# Nanobody substitutions against a Stenotrophomonas peptidase

A phenylalanine on a loop near the target's N-terminus is the landmark of this site, beside a stretch of β-strands. The target is a peptidase S24/S26A/S26B/S26C domain-containing protein from Stenotrophomonas, possibly a single domain of it, and the binder is a nanobody. All structures and changes in binding here are predicted, not measured.

Target sequence: MTPIVHQPSPPAIGQTPDAHSEFSDTARWATVALTDSQNAPRYVPGDVLVIDLEVTEFRGDALYAVEIDGEALIRYVQVRPAGLYVYALSGIYEGHTIPRAALRVLGLVTYANTLRRV

Starting nanobody: QVQLQESGGGLVQAGGSLRLSCAGSGRTSSILIVAWFRQAPGKEREFVSSIRLRNGSTVYRDSVKGRFTIARDNAANAVYLQMNSLKPEDTAVYYCAAITITNLQYYWGQGTQVTVSS

Folding the sequences together gives this model.
């Protein structure tokens, strides 16, 4: 039995696209090497997240890359009765609820490469 | 690596207009968002506007909404900030910045001075 691959594989960790001199809107994947503990304990510094950039709106409770006040952030987004609840897993920042139309989704976190201390 | 160059700054009378341009070189195919920030003397840098290149989605700081327009010009391979109804409080150095697919970090231009005289 062979699993079916429904989408292109994400790039290898540390791989970058070839250089070009024009703006583009065709990239599928982004990577983030985490340097903070905002989503600890699930994700910690040294972890690498892979983000599906074709996801540009809320598609259900998950971990997203979002833009807030001009900053790109990694946040959990969850449906609540009053709207979408946006938070970091560690709880170091108070979460907040926003209307669905106010959320700017950059992409969906779909893979992670995690490090373990030995 | 991405390099950004602003142009179009200058001196203008209150109520006038300016168009700033942001041109990129290097790995510009990796850019997700182009944003404008500004910094007046003695003040913190503040977000002005951003555009998501994939779908043209835009965000504006409240104080510039209706007066400023961020747009992509595919023919010129540039992102513009059209600034209308300028006020003396819009006087600042304006910076173009880009978020890329790697680490979602901003790359910054050198800045262009905008001075609005009363």
């Amino acid at each position: 039995m062979t699993p079916i691959v429904h989408q292109p594989s994400p790039p290898a960790i540390g791989q970058t696209p070839d250089a070009h001199s024009e703006f583009s809107d065709t990239a599928r994947w982004a990577t983030v090497a985490l340097t903070d503990s905002q989503n600890a304990p699930r994700y910690v510094p040294g972890d690498v997240l892979v983000i599906d950039l074709e996801v540009t709106e809320f598609r259900g409770d998950a971990l997203y890359a979002v833009e807030i006040d001009g900053e790109a952030l990694i946040r959990y987004v969850q449906v609540r009765p009053a709207g979408l609840y946006v938070y970091a897993l560690s709880g170091i920042y108070e979460g907040h609820t926003i209307p669905r139309a106010a959320l700017r989704v950059l992409g969906l976190v779909t893979y992670a490469n995690t490090l373990r201390r030995v | 690596q991405v390099q950004l160059q602003e142009s179009g700054g200058g001196l203008v009378q209150a109520g006038g207009s300016l168009r700033l341009s942001c041109a990129g070189s290097g790995r510009t195919s990796s850019i997700l968002i182009v944003a404008w920030f500004r910094q007046a003397p003695g003040k913190e840098r503040e977000f002005v506007s951003s555009i998501r290149l994939r779908n043209g989605s835009t965000v504006y700081r409240d104080s510039v909404k209706g007066r400023f327009t961020i747009a992509r010009d595919n023919a010129a391979n540039a992102v513009y900030l059209q600034m209308n109804s300028l006020k003396p409080e819009d006087t600042a150095v304006y910076y173009c910045a880009a978020i890329t697919i790697t680490n979602l970090q901003y790359y910054w231009g050198q800045g262009t001075q905008v001075t609005v005289s009363s």

Numbering is sequential along each chain, without an antibody scheme. Initially, the target's F23 is surrounded by the binder's I31, V34, L53 and N77, while CDR3 pairs backbone to backbone with target T31. Each round alters the binder and is compared with the running best, at first the starting design.

## Round 1: L53K

Q: What does L53K do in CDR2?

A: Predicted binding is greatly reduced. The leucine packs against target F23, whereas the lysine variant cannot be placed reliably. A charged side chain probably suits this aromatic contact poorly.

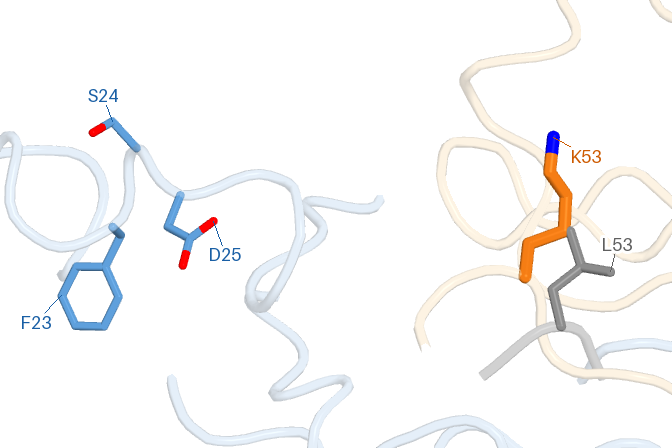
L53K near target F23, S24 and D25, with the old side chain gray, the new one orange and target residues blue. Dashes in these pictures mark polar contacts in a single prediction; the text goes by what most predictions agree on, which may be fewer bonds.

## Round 2: S50D, R52Q, R54Y

Q: How do S50D, R52Q and R54Y fare together in CDR2?

A: They come out far behind in the prediction. Binder S50 hydrogen-bonds to target E67, and the arginines to the backbone of target A27, L53, V105 and L106. The variant's placement is uncertain. Losing these donors and putting an acid beside E67 could both hurt.

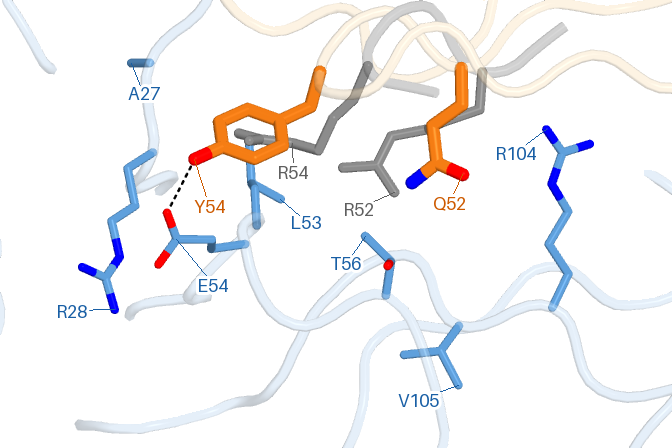
R54Y and R52Q near target A27, L53, E54 and V105.

## Round 3: S50G

Q: What about S50G alone?

A: Predicted binding is essentially unchanged, and the starting design stays. Glycine gives up the hydrogen bond to target E67, which therefore seems dispensable.

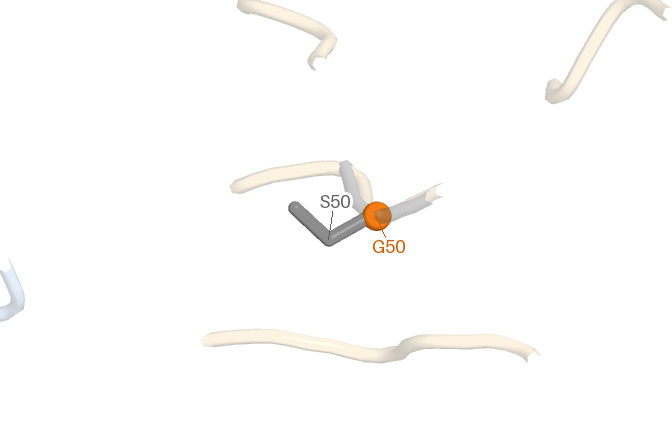
S50G, with the old binder laid onto the new pose and no target residue close enough to draw.

## Round 4: L104Y

Q: What follows from L104Y in CDR3?

A: It underperforms badly in silico. The leucine rests against target V32 and A72, and tyrosine yields no trustworthy complex. Its hydroxyl may lack a partner in this nonpolar patch.

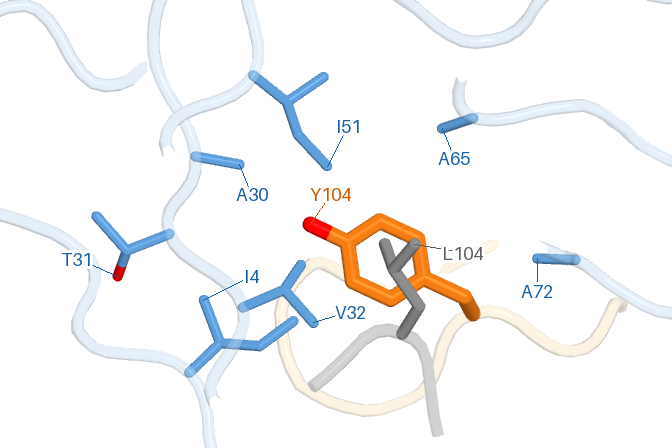
L104Y among target V32, I51, A65 and A72.

## Round 5: L104I

Q: And L104I at the same position?

A: This falls far behind in the prediction too, with no dependable arrangement. Isoleucine is similarly hydrophobic but branches nearer the backbone, so shape probably matters against target V32 and A72.

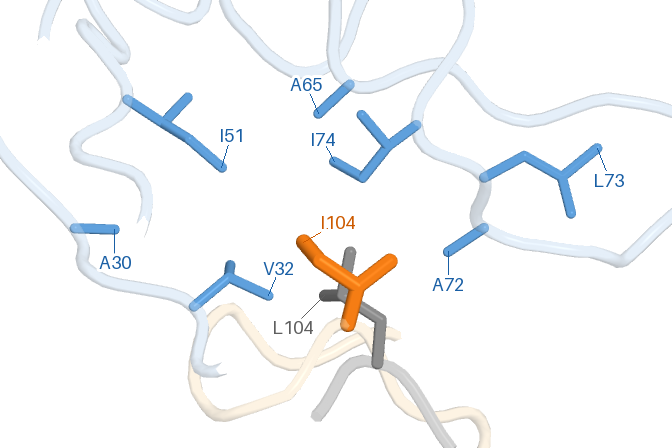
L104I among target V32, I51, A72 and I74.

## Round 6: R52V

Q: What is the effect of R52V in CDR2?

A: Predicted binding drops sharply. Arginine packs against target L106 and hydrogen-bonds to the backbone of target L53, V105 and L106. Valine only grazes target R104 and L106, apparently lacking both the reach and the donors this spot needs.

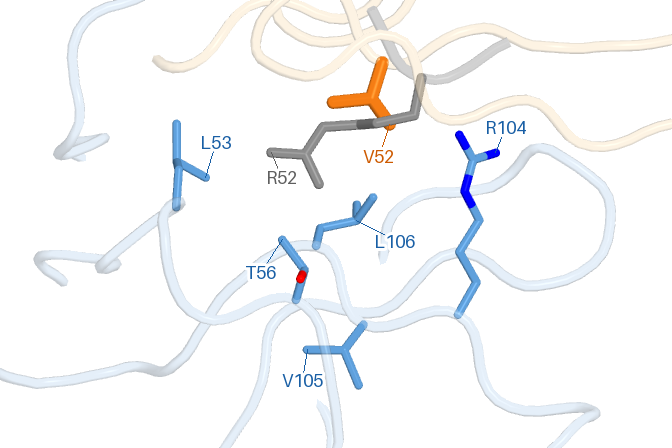
R52V near target L53, R104, V105 and L106.

## Round 7: T28H

Q: How does T28H in CDR1 compare?

A: It comes out about level in the prediction and is not kept. Threonine hydrogen-bonds to the backbone of target E22. Histidine bonds to that of target H20 instead and lies against both residues, seemingly an even trade.

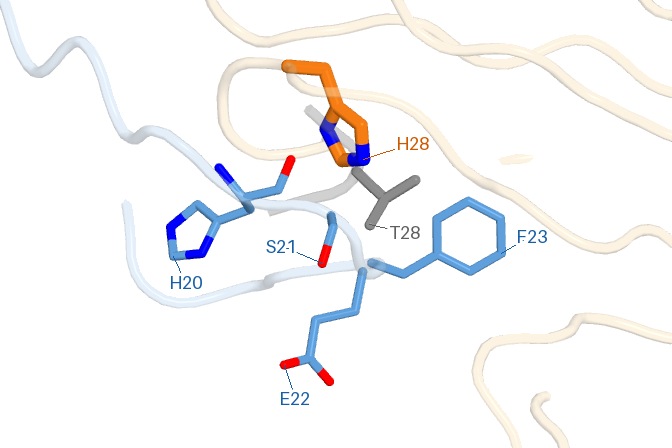
T28H beside target H20, S21, E22 and F23, with the old binder laid onto the new pose.

## Round 8: G56D

Q: What happens with G56D in CDR2?

A: It outperforms the starting design in silico and becomes the running best. Neither residue holds a lasting contact with the target. Nearby, binder R54 trades packing against target E54 for D25, and binder R52 loses its bond to target L53. The effect may be indirect, as the contacts do not explain it.

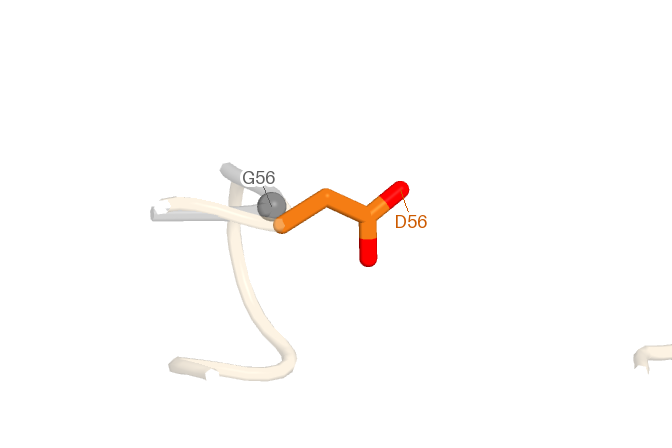
G56D, with no target residue close enough to draw.

## Round 9: L32G, S57A, Y106F

Q: What comes of L32G, S57A and Y106F, one in each CDR?

A: Predicted binding is reduced. Glycine loses the leucine's contact with target L53, and alanine leaves target R104 for T26. Tyrosine's hydrogen bonds to the backbone of target G70, E71 and A72 give way to phenylalanine packing against target L53, A72 and L106. The binder sits differently, so no single substitution can be blamed.

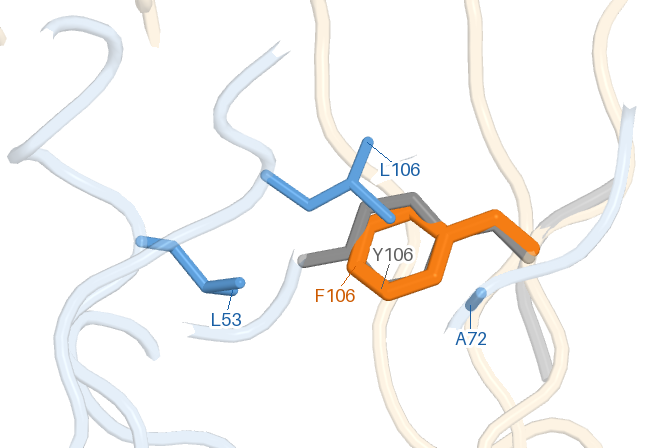
Y106F near target L53, A72 and L106, with the old binder laid onto the new pose.

## Round 10: S30D, N103Y, L104I

Q: How does S30D in CDR1 fare with N103Y and L104I in CDR3?

A: The trio underperforms heavily in silico, leaving the binder's placement unresolved. Binder S30 only brushes target S24, but N103 hydrogen-bonds to the backbone of target T31 and A33. Given round 5, L104I alone could account for the result.

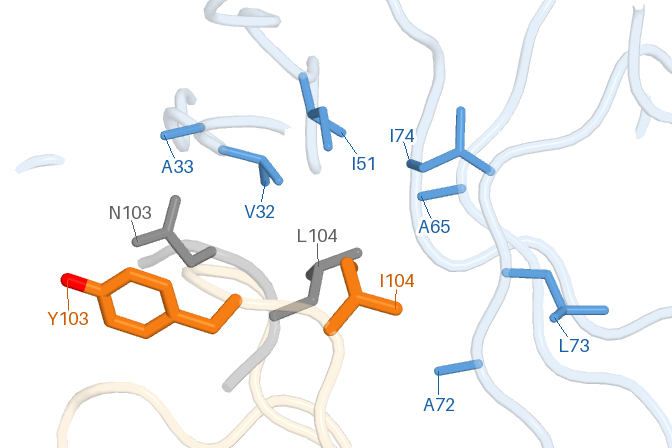
L104I and N103Y near target V32, A33, I51 and A72.

## Round 11: R27S, T28D, R54P

Q: What do R27S and T28D in CDR1 do alongside R54P in CDR2?

A: They land far behind in the prediction, without a credible complex. In the running best, binder R27 hydrogen-bonds to target T16, T28 to the backbone of target S21–F23, and R54 forms a salt bridge with target D25. Proline can supply neither that charge nor a backbone NH, though its share of the loss is unknown.

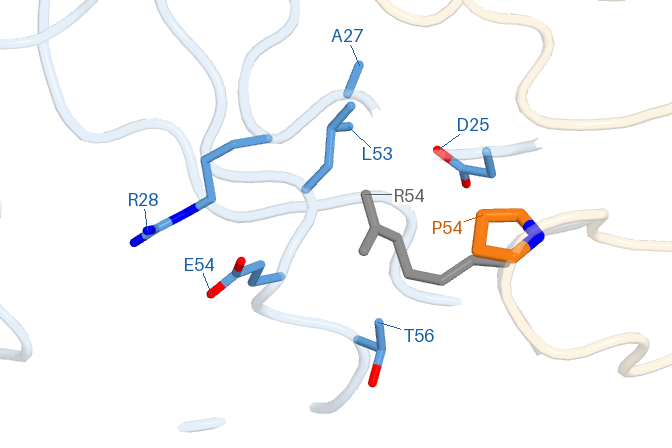
R54P near target D25, A27 and L53, with the variant laid onto the earlier design's pose.

## Round 12: I33T

Q: What does I33T do in CDR1?

A: Predicted binding is much reduced. Isoleucine packs against target E67 and L106, while the threonine variant has no well-defined position. In this background, the smaller, more polar residue may leave too little packing.

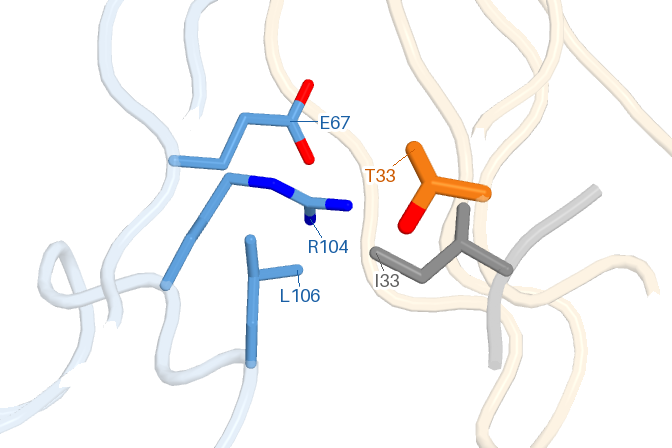
I33T near target E67, R104 and L106.

## Round 13: L104D

Q: How does L104D fare in CDR3?

A: It trails far behind in the prediction and cannot be placed with assurance. Burying a carboxylate where leucine meets target V32 and A72 is likely to be costly.

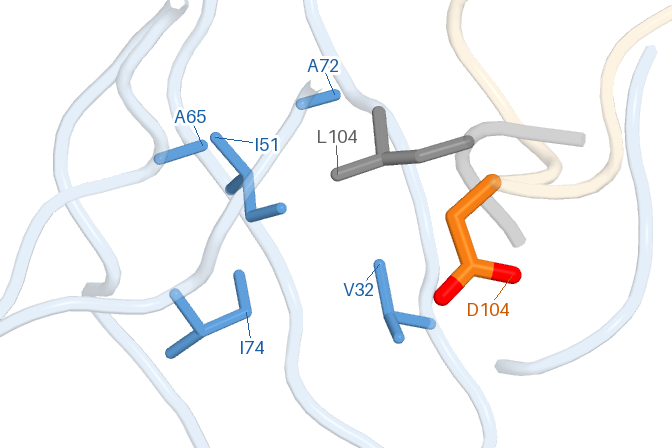
L104D among target V32, I51, A65 and A72, with the variant laid onto the earlier design's pose.

## Round 14: L53F, S57H, T58A

Q: What results from L53F, S57H and T58A in CDR2?

A: The set underperforms by a wide margin in silico, with no reliable binding geometry. Binder L53 contacts target F23, while S57 hydrogen-bonds to target R104 and T58 skims it. The larger rings may crowd these spots, but neither is tested alone.

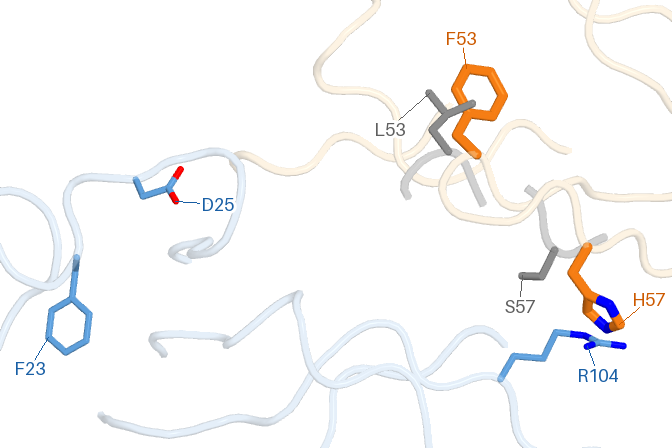
L53F and S57H near target F23, D25 and R104.

## Round 15: G26D

Q: What about G26D in CDR1?

A: Predicted binding falls steeply. Glycine lightly contacts target A19, H20 and S21. Aspartate just reaches target E22, and binder T28 loses its bonds to target S21 and E22 and its packing against F23. Charge repulsion or lost flexibility may displace the loop.

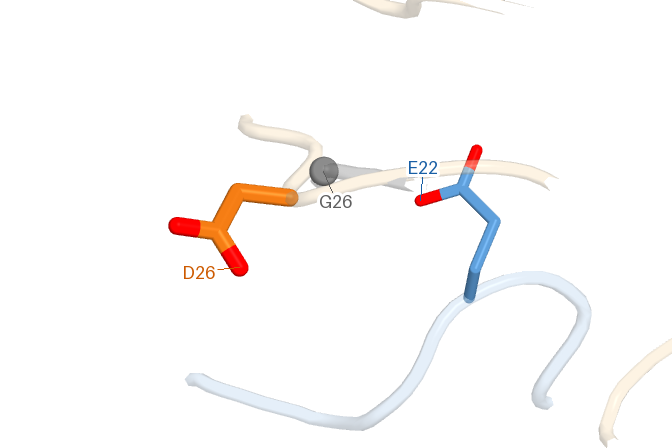
G26D beside target E22.

## Round 16: T28Q, I33F, S50W

Q: How do T28Q and I33F in CDR1 combine with S50W in CDR2?

A: Predicted binding is about the same, so none is kept. Glutamine lets go of target S21–F23, and phenylalanine retains target L106 but not E67. Tryptophan replaces hydrogen bonds to target E67 and R104 with packing against both and L106. The binder shifts, and gains perhaps offset losses.

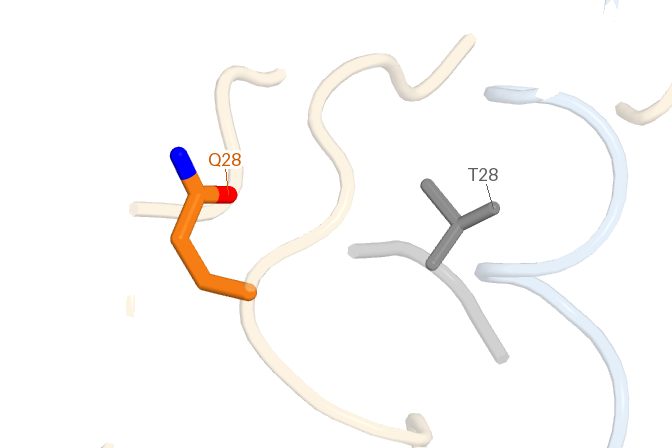
T28Q, with the old binder laid onto the new pose and no target residue close enough to draw.

## Round 17: G26H, R54E, S57N

Q: What follows from G26H in CDR1 with R54E and S57N in CDR2?

A: The prediction puts them far behind and settles on no firm placement. Binder G26 lies near target A19–S21, S57 bonds to target R104, and R54 pairs with target D25. Reversing that charge is a plausible cause, though not an isolated one.

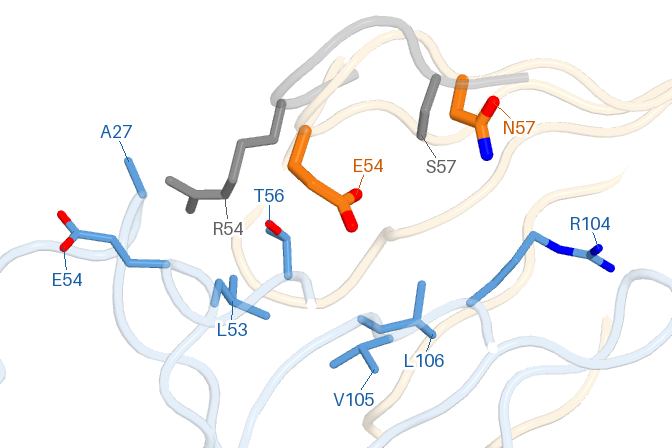
R54E and S57N near target A27, L53, E54 and R104.

## Round 18: L104F

Q: What does L104F do in CDR3?

A: Predicted binding is improved, and L104F joins G56D in the running best. Phenylalanine keeps the contacts with target V32 and A72 and extends to I51 and A65. It seems to fill the nonpolar pocket without tyrosine's hydroxyl or isoleucine's early branch.

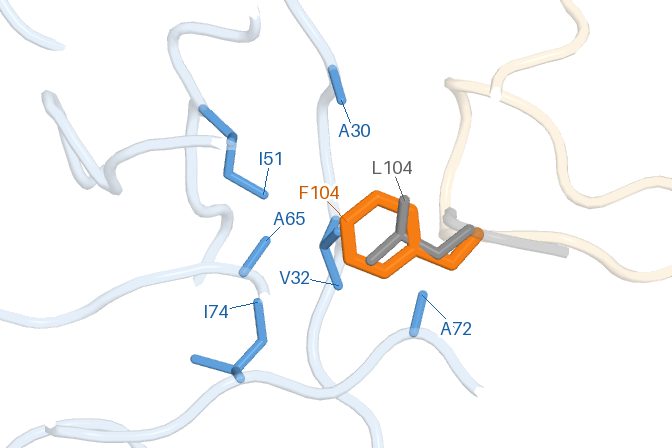
L104F among target V32, I51, A65 and A72.

## Round 19: I33T, F104L, Y106R

Q: How does I33T in CDR1 fare with F104L and Y106R in CDR3?

A: The combination comes out ahead in the prediction and becomes the running best. Threonine makes only glancing contact with target E67 and L106, and leucine withdraws from target I51 and A65. Tyrosine hydrogen-bonds to the backbone of target G70 and A72; arginine keeps the G70 bond and adds packing and a salt bridge with target E71.

This design differs from the round 12 variant only by Y106R, which suggests that the arginine more than compensates for I33T.

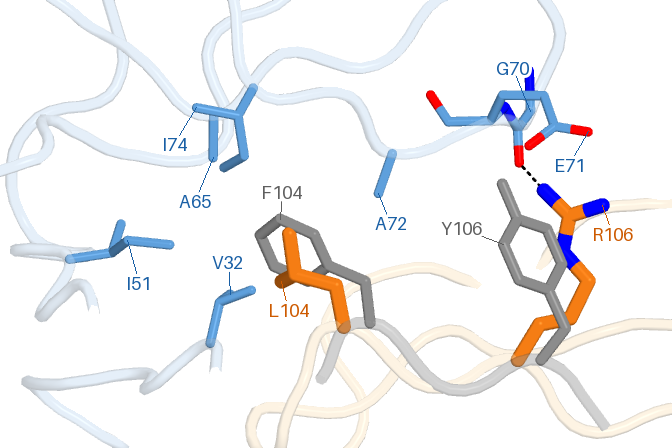
F104L and Y106R near target V32, G70, E71 and A72.

## The final design

The overall best is the round 19 design, carrying I33T, G56D and Y106R. It far outperforms the start in silico, and its interface is modelled with confidence.

Final nanobody: QVQLQESGGGLVQAGGSLRLSCAGSGRTSSILTVAWFRQAPGKEREFVSSIRLRNDSTVYRDSVKGRFTIARDNAANAVYLQMNSLKPEDTAVYYCAAITITNLQRYWGQGTQVTVSS

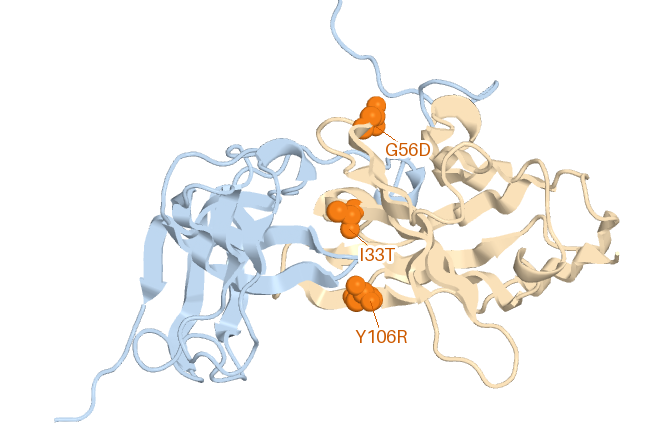
The final complex, with the target pale blue, the binder pale orange and side chains that differ from the start as orange spheres.

## What this target wants

The predictions favor nonpolar packing around target F23, supplied by binder I31, L53 and V79. They favor long, positive donors at binder 52 and 54, which meet target D25 and nearby backbone, and arginine at 106 opposite target E71. CDR3 holds the target's T31 strand through backbone pairing from I101 and N103, with leucine or phenylalanine at 104 against target V32 and A72. Aspartate at binder 56 helps for unclear reasons, while positions 28 and 50 allow some variation.

They disfavor lysine at binder 53, valine at 52, aspartate at 26, and tyrosine, isoleucine or aspartate at 104. Threonine at 33 fares well only alongside arginine at 106.